A methionine on one helix of 4-oxalocrotonate tautomerase from Actinomycetes marked the site, a hydrophobic patch bordered by acidic side chains.

Target sequence: MPMWQIFAPEGAYDAADKRAFSNAITDVYADLAGLPRFYVVVVFEERPPGTIWVGGEPADNFVRVVIDHIARQLDTPELRDLTMEMMEATLEPFAKDRGFDWEIHIDETPLDLWRTQGLVPPPPESDEEKRWARDNAASPWQGEDADQLA

Starting 93-residue minibinder: GSLKAAKKQVRILVRANLAFKQGKQEELEKELNKAVKAMEEDAPSEFVLAIAKILLEKLEKKIDELTDEARKAYRALKKVYKKAKAEYDAENS

Structure prediction before any mutation:
Amino acid sequence: MPMWQIFAPEGAYDAADKRAFSNAITDVYADLAGLPRFYVVVVFEERPPGTIWVGGEPADNFVRVVIDHIARQLDTPELRDLTMEMMEATLEPFAKDRGFDWEIHIDETPLDLWRTQGLVPPPPESDEEKRWARDNAASPWQGEDADQLA
Amino acid sequence: GSLKAAKKQVRILVRANLAFKQGKQEELEKELNKAVKAMEEDAPSEFVLAIAKILLEKLEKKIDELTDEARKAYRALKKVYKKAKAEYDAENS
């Protein structure tokens, strides 16, 4: 469901950093929305000097976070703002506190444009999603097709 | 709670959880004490209460691993949370 791409300078994050950062992100979704932990994907996109550009200038001290939220849409301006504050607070120890410039945004994707392990994912907050959360794994369920999820 | 207050409270709670997960006990104590103060200053929203509950449950499971200082801050936050939750429930019954 959440896909995080973290574009960062080479060497910004060592293995311990990546573990801590990825788990901080995963815990926010698993704890607050009850998502299966395996729904959360974090990809570190480390970039050589001279390959990140901002405003037409090289930006070798810049972290760019792109998030795609699938199936769980943020319906009010207040919920969006609180969600952004939460994501920024999660990011802050790994970007701002490290002296990086940074930028983050969230894209949203409809539920029916998503598949995992060849399965249609169950509706948000359904008993089947709760089972997938308990198991931390996708497994077959009585869902017929993606258009029933709308 | 105003949106500005809720954003401040969310930020503090997220930082407390991160400090806990990283084993940074001095930072955890600091953030927990900030949460106590922030929630005393402004009544927390339902969203903030939900986050605080989750954090407190996680800390309780590992309470024996906390320093005395962090444990004291945990107890202070738990007390403020319980009062704020009761007040929220009374207003929204």

The binder faced that methionine, target M86, with its first and third helices. All structures and outcomes here were computed, and none was measured. Substituted positions always refer to the binder, and the starting design served as the first lead.

## Variant 1

Three substitutions came together: K to R at position 7, V to Y at position 10 and K to M at position 58. The lysines had formed salt bridges with target D81 and D31, respectively, and the valine had touched target M86. Predicted affinity fell sharply. No reliable pose emerged, so crowding by tyrosine and loss of a charge pair remained only possibilities.

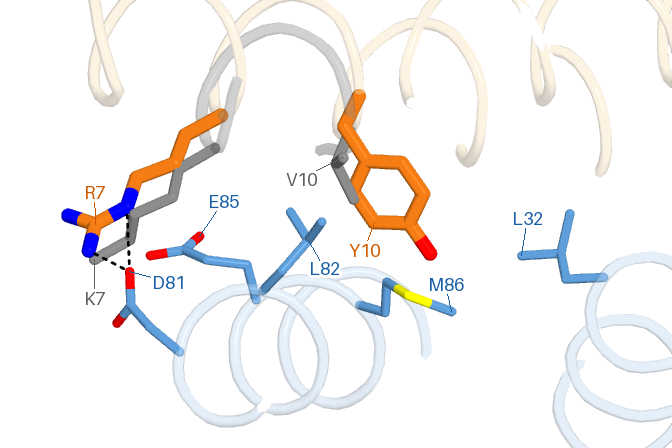
K to R at position 7 and V to Y at position 10, with old side chains gray, new ones orange and target residues, including D81, E85 and M86, blue. Throughout, dashed lines are the polar contacts of just the one model drawn; the discussion ignores those that don't recur across predictions.

## Variant 2

V to L at position 14 enlarged a residue nestled against target M86, A89 and T90. Predicted affinity fell. The complex could not be modelled with confidence, though leucine may have been too large for the space.

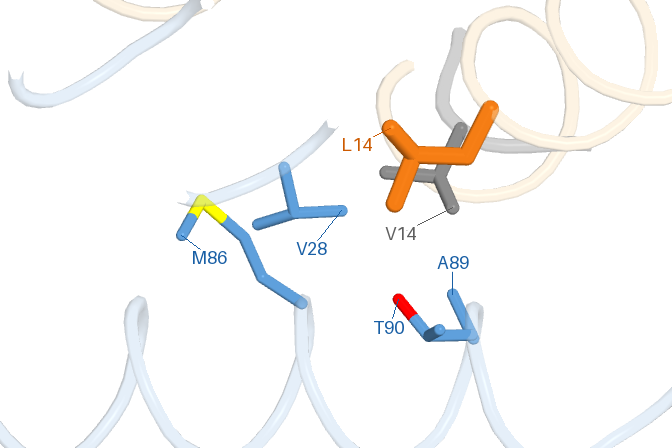
V to L at position 14, with target M86, A89 and T90.

## Variant 3

I to N at position 54 replaced a third-helix residue lying against target D31 and L32. Predicted affinity rose sharply, and this became the current lead. Asparagine still touched target L32 and hydrogen-bonded to its backbone, while binder N17 gained a hydrogen bond to target D31. These bonds probably outweighed the loss of binder K58's salt bridge.

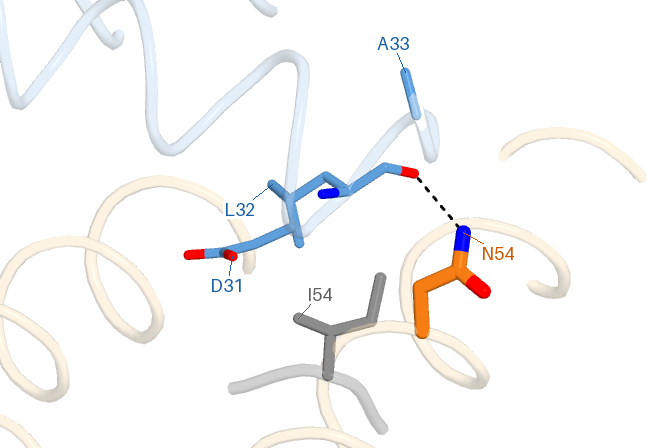
I to N at position 54, with target D31, L32 and A33.

## Variant 4

R to A at position 11 shortened a side chain that paired with target E85 and E92 and touched A89. Predicted affinity fell. Alanine met only target E85, and the missing salt bridges were the likely cost.

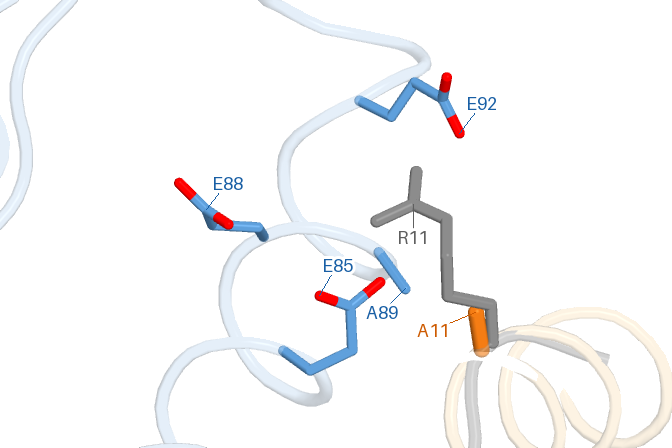
R to A at position 11, with target E85, A89 and E92.

## Variant 5

L to F at position 55 altered a residue that only grazed target D31 and L32. Predicted affinity held about level, and the current lead stayed. The ring rested on target L32, apparently adding little.

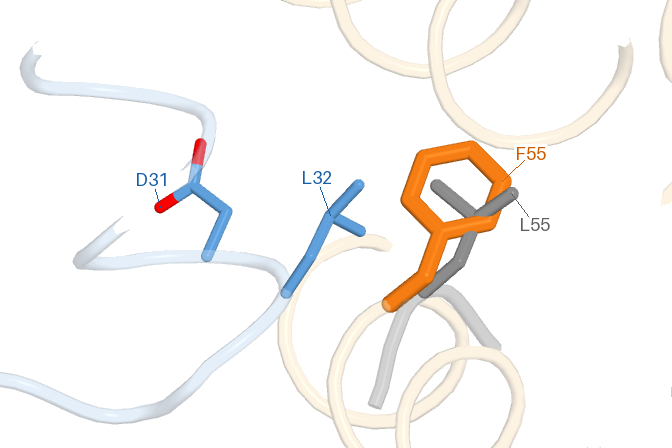
L to F at position 55, with target D31 and L32.

## Variant 6

This variant combined R to Y at position 15, K to H at position 21 and L to N at position 55. The arginine had paired with target E92 and the lysine with D31, while the leucine made little contact. A large fall in predicted affinity followed. Tyrosine hydrogen-bonded to target E92, histidine touched D27 and asparagine grazed D31. Losing both salt bridges may have mattered, as may the lost contacts of binder F47 and I51 with target M86.

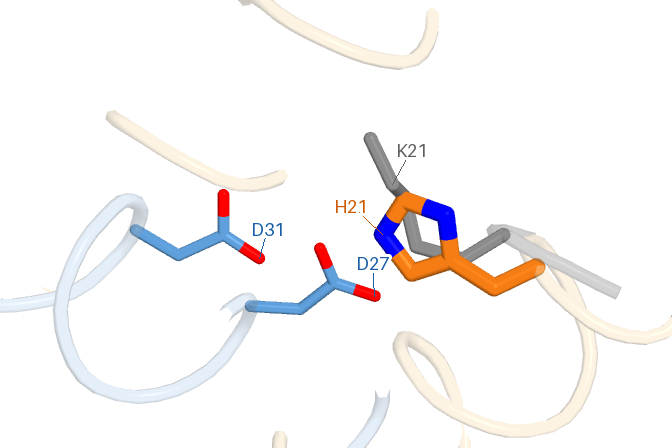
K to H at position 21, with target D27 and D31.

## Variant 7

I to W at position 51 changed a residue seated against target L32 and M86. Predicted affinity fell steeply. Tryptophan touched the same pair, so the contacts did not explain the result, although its bulk may have strained the fit.

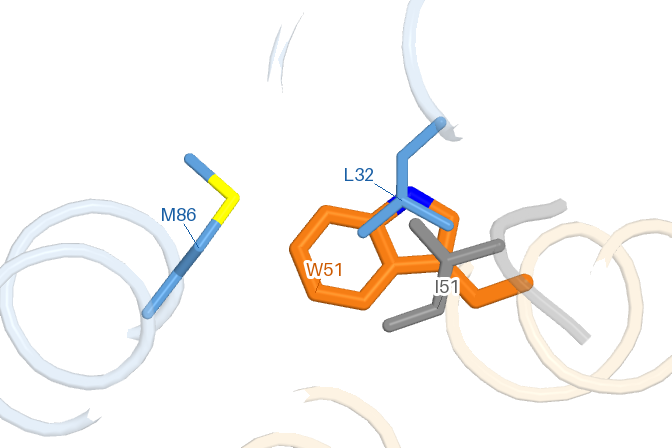
I to W at position 51, with target L32 and M86.

## Variant 8

F to M at position 47 replaced a ring covering target L79, L82 and M86. The result was a fall in predicted affinity. Methionine reached both leucines but not target M86, suggesting that the broader ring spanned the patch better.

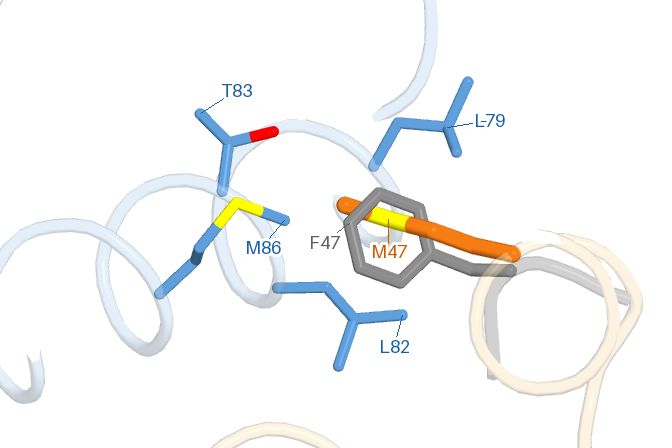
F to M at position 47, with target L79, L82 and M86.

## Variant 9

K to R at position 21 changed a residue that touched target D27, paired with D31 and lay near the positive R37. Predicted affinity rose, making this the current lead. Arginine kept the salt bridge without approaching target R37, and binder L18 gained contact with target V28. Less repulsion and better packing may both have helped.

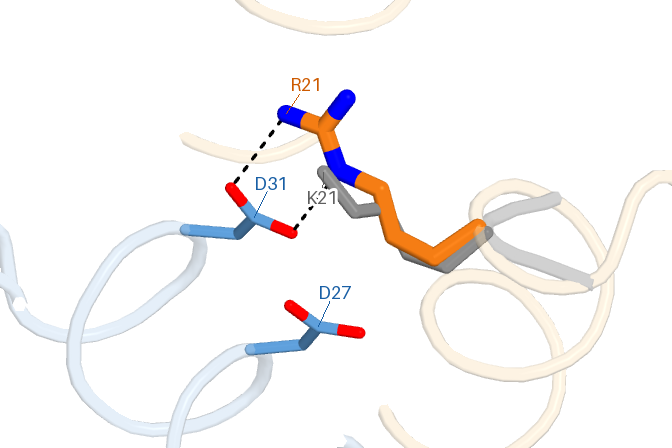
K to R at position 21, with target D27 and D31.

## Variant 10

A to D at position 50 put a charge on a third-helix site with no lasting target contact. Predicted affinity barely moved, and the substitution was not kept. Aspartate likewise found no partner, which probably explained the indifference.

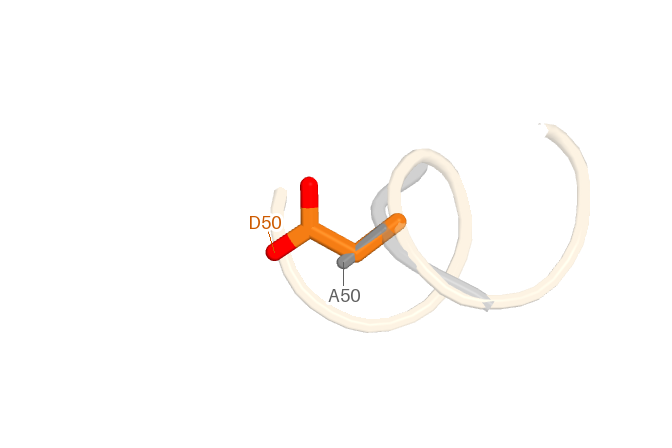
A to D at position 50, with no target residue near enough to draw.

## Variant 11

K to R at position 7 accompanied R to A at position 21 and F to D at position 47. The old residues had, in order, paired with target D81, paired with D31 and covered the patch around M86. Predicted affinity fell far below the current lead's. Binder R7 preserved the lysine's contacts, but A21 and D47 hardly reached the target. A lost salt bridge and a charge beside the hydrophobic patch were both plausible causes.

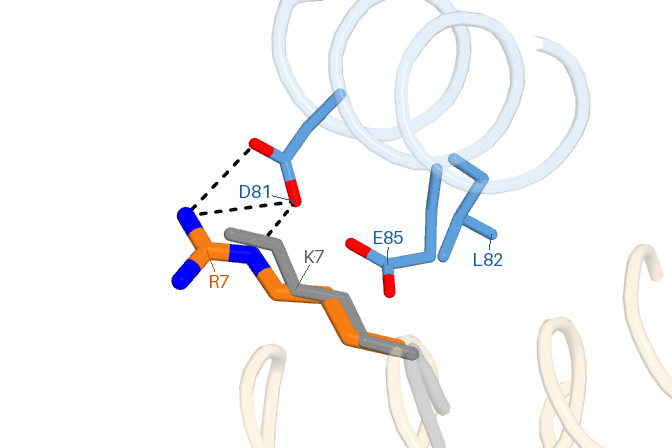
K to R at position 7, with target D81, L82 and E85.

## Variant 12

The substitutions were K to T at position 7, S to A at position 45 and N to M at position 54. Lysine had paired with target D81, the loop serine had grazed E78 and L82, and asparagine had bonded to the L32 backbone. Predicted affinity fell heavily. Threonine touched target L82 and E85, alanine grazed E78, and methionine lay against D31 and L32. Such packing apparently could not replace the salt bridge and hydrogen bond.

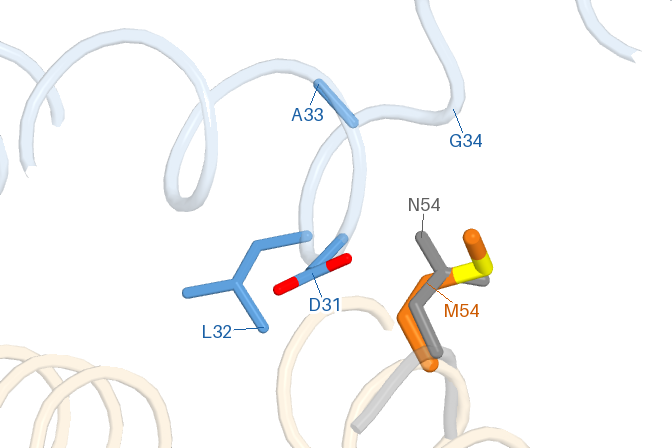
N to M at position 54, with target D31, L32 and A33.

## Variant 13

N to L at position 17 replaced a residue that hydrogen-bonded to target D31 and touched L32. With predicted affinity essentially unchanged, the current lead stood. Leucine contacted target D27, V28, D31 and L32, perhaps offsetting the lost bond with wider packing.

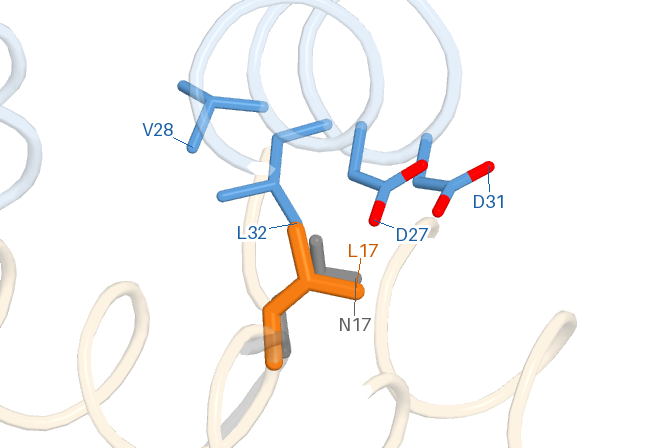
N to L at position 17, with target D27, V28, D31 and L32.

## Variant 14

R to V at position 11 exchanged the arginine then paired with target E85. Predicted affinity fell. Valine touched target E85 and A89 but, like alanine, lacked the charge this acidic edge seemed to favor.

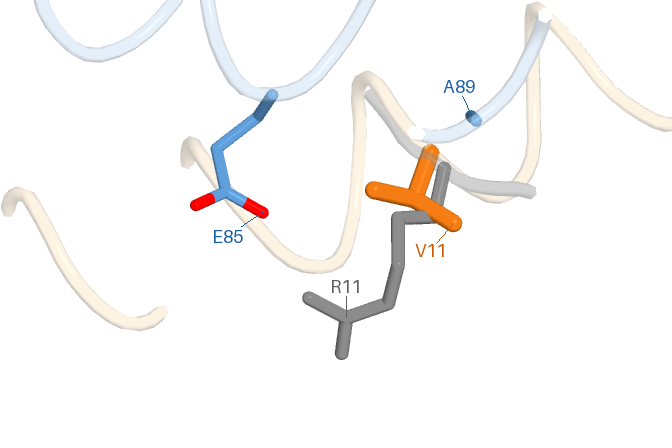
R to V at position 11, with target E85 and A89.

## Variant 15

This variant joined K to N at position 7, V to M at position 14 and R to N at position 21. The basic residues had paired with target D81 and D31, and valine had touched M86 and A89. The fall in predicted affinity was large. Binder N7 hydrogen-bonded to target D81, binder M14 kept valine's partners, and binder N21 scarcely reached target D27. The two lost salt bridges and the added bulk could each have contributed.

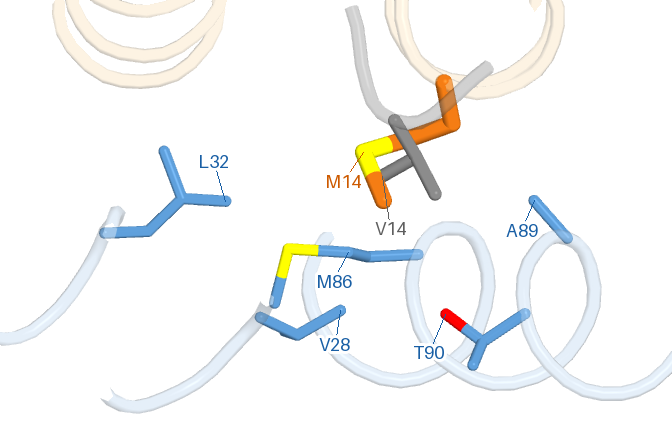
V to M at position 14, with target M86, A89 and T90.

## Variant 16

K to R at position 7 came with L to F at position 55 and K to E at position 61. The first site had paired with target D81, the second had grazed D31 and L32, and the third had no stable contact. Predicted affinity rose, and all three entered the current lead. Arginine kept the salt bridge, phenylalanine settled on target L32, and glutamate had no steady partner. The added packing may have helped, but it had been neutral alone in variant 5, and no single substitution could be credited.

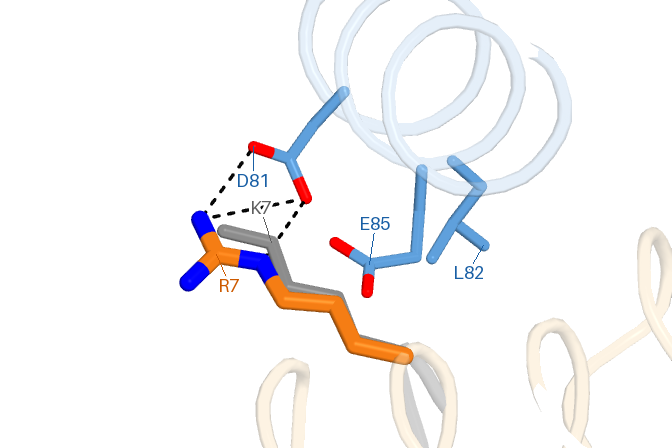
K to R at position 7, with target D81, L82 and E85.

## Variant 17

L to K at position 18 changed a first-helix residue resting on target A24. Predicted affinity fell sharply. Lysine made no lasting contact, suggesting that this spot suited a nonpolar side chain.

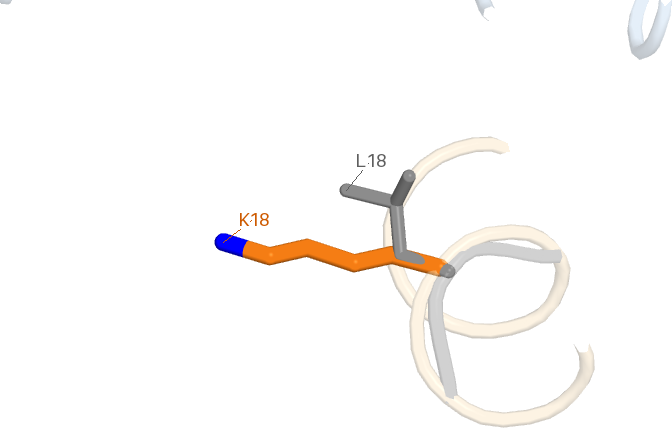
L to K at position 18, with the old binder overlaid on the new pose and no target residue near enough to draw.

## What the predictions favored

Variant 16 was the best design, far above the start in predicted affinity. It carried substitutions giving binder R7, R21, N54, F55 and E61.

Final sequence: GSLKAARKQVRILVRANLAFRQGKQEELEKELNKAVKAMEEDAPSEFVLAIAKNFLEKLEEKIDELTDEARKAYRALKKVYKKAKAEYDAENS

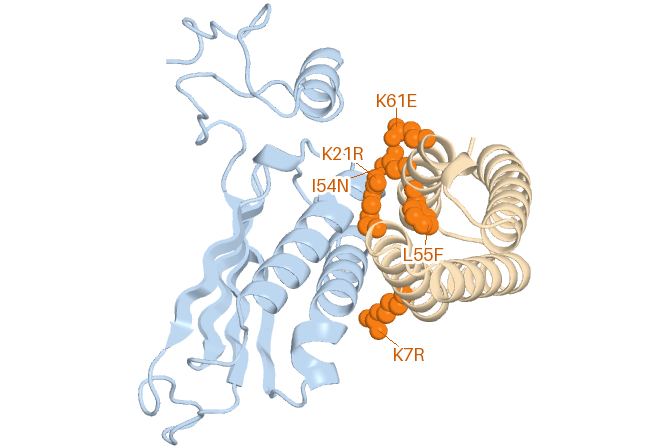
The final complex, with the target pale blue, the binder pale orange and side chains that differ from the start as orange spheres.

The predictions favored a closely fitted hydrophobic center: binder V10, V14 and I51 against target M86, an aromatic ring at position 47 spanning target L79, L82 and M86, and leucine at position 18 on target A24. Around it, they favored positive side chains at positions 7, 11, 15 and 21, facing target D81, E85, E92 and D31, although only positions 11 and 21 were varied alone. Arginine was preferred to lysine at position 21, and position 54 did best with an asparagine bonded to the target L32 backbone.

Positions 17, 50 and 55 tolerated the single substitutions tried. The changes to avoid were extra bulk at positions 14 and 51, loss of the ring at 47, lysine at 18, and removal of the positive charges facing the acidic rim.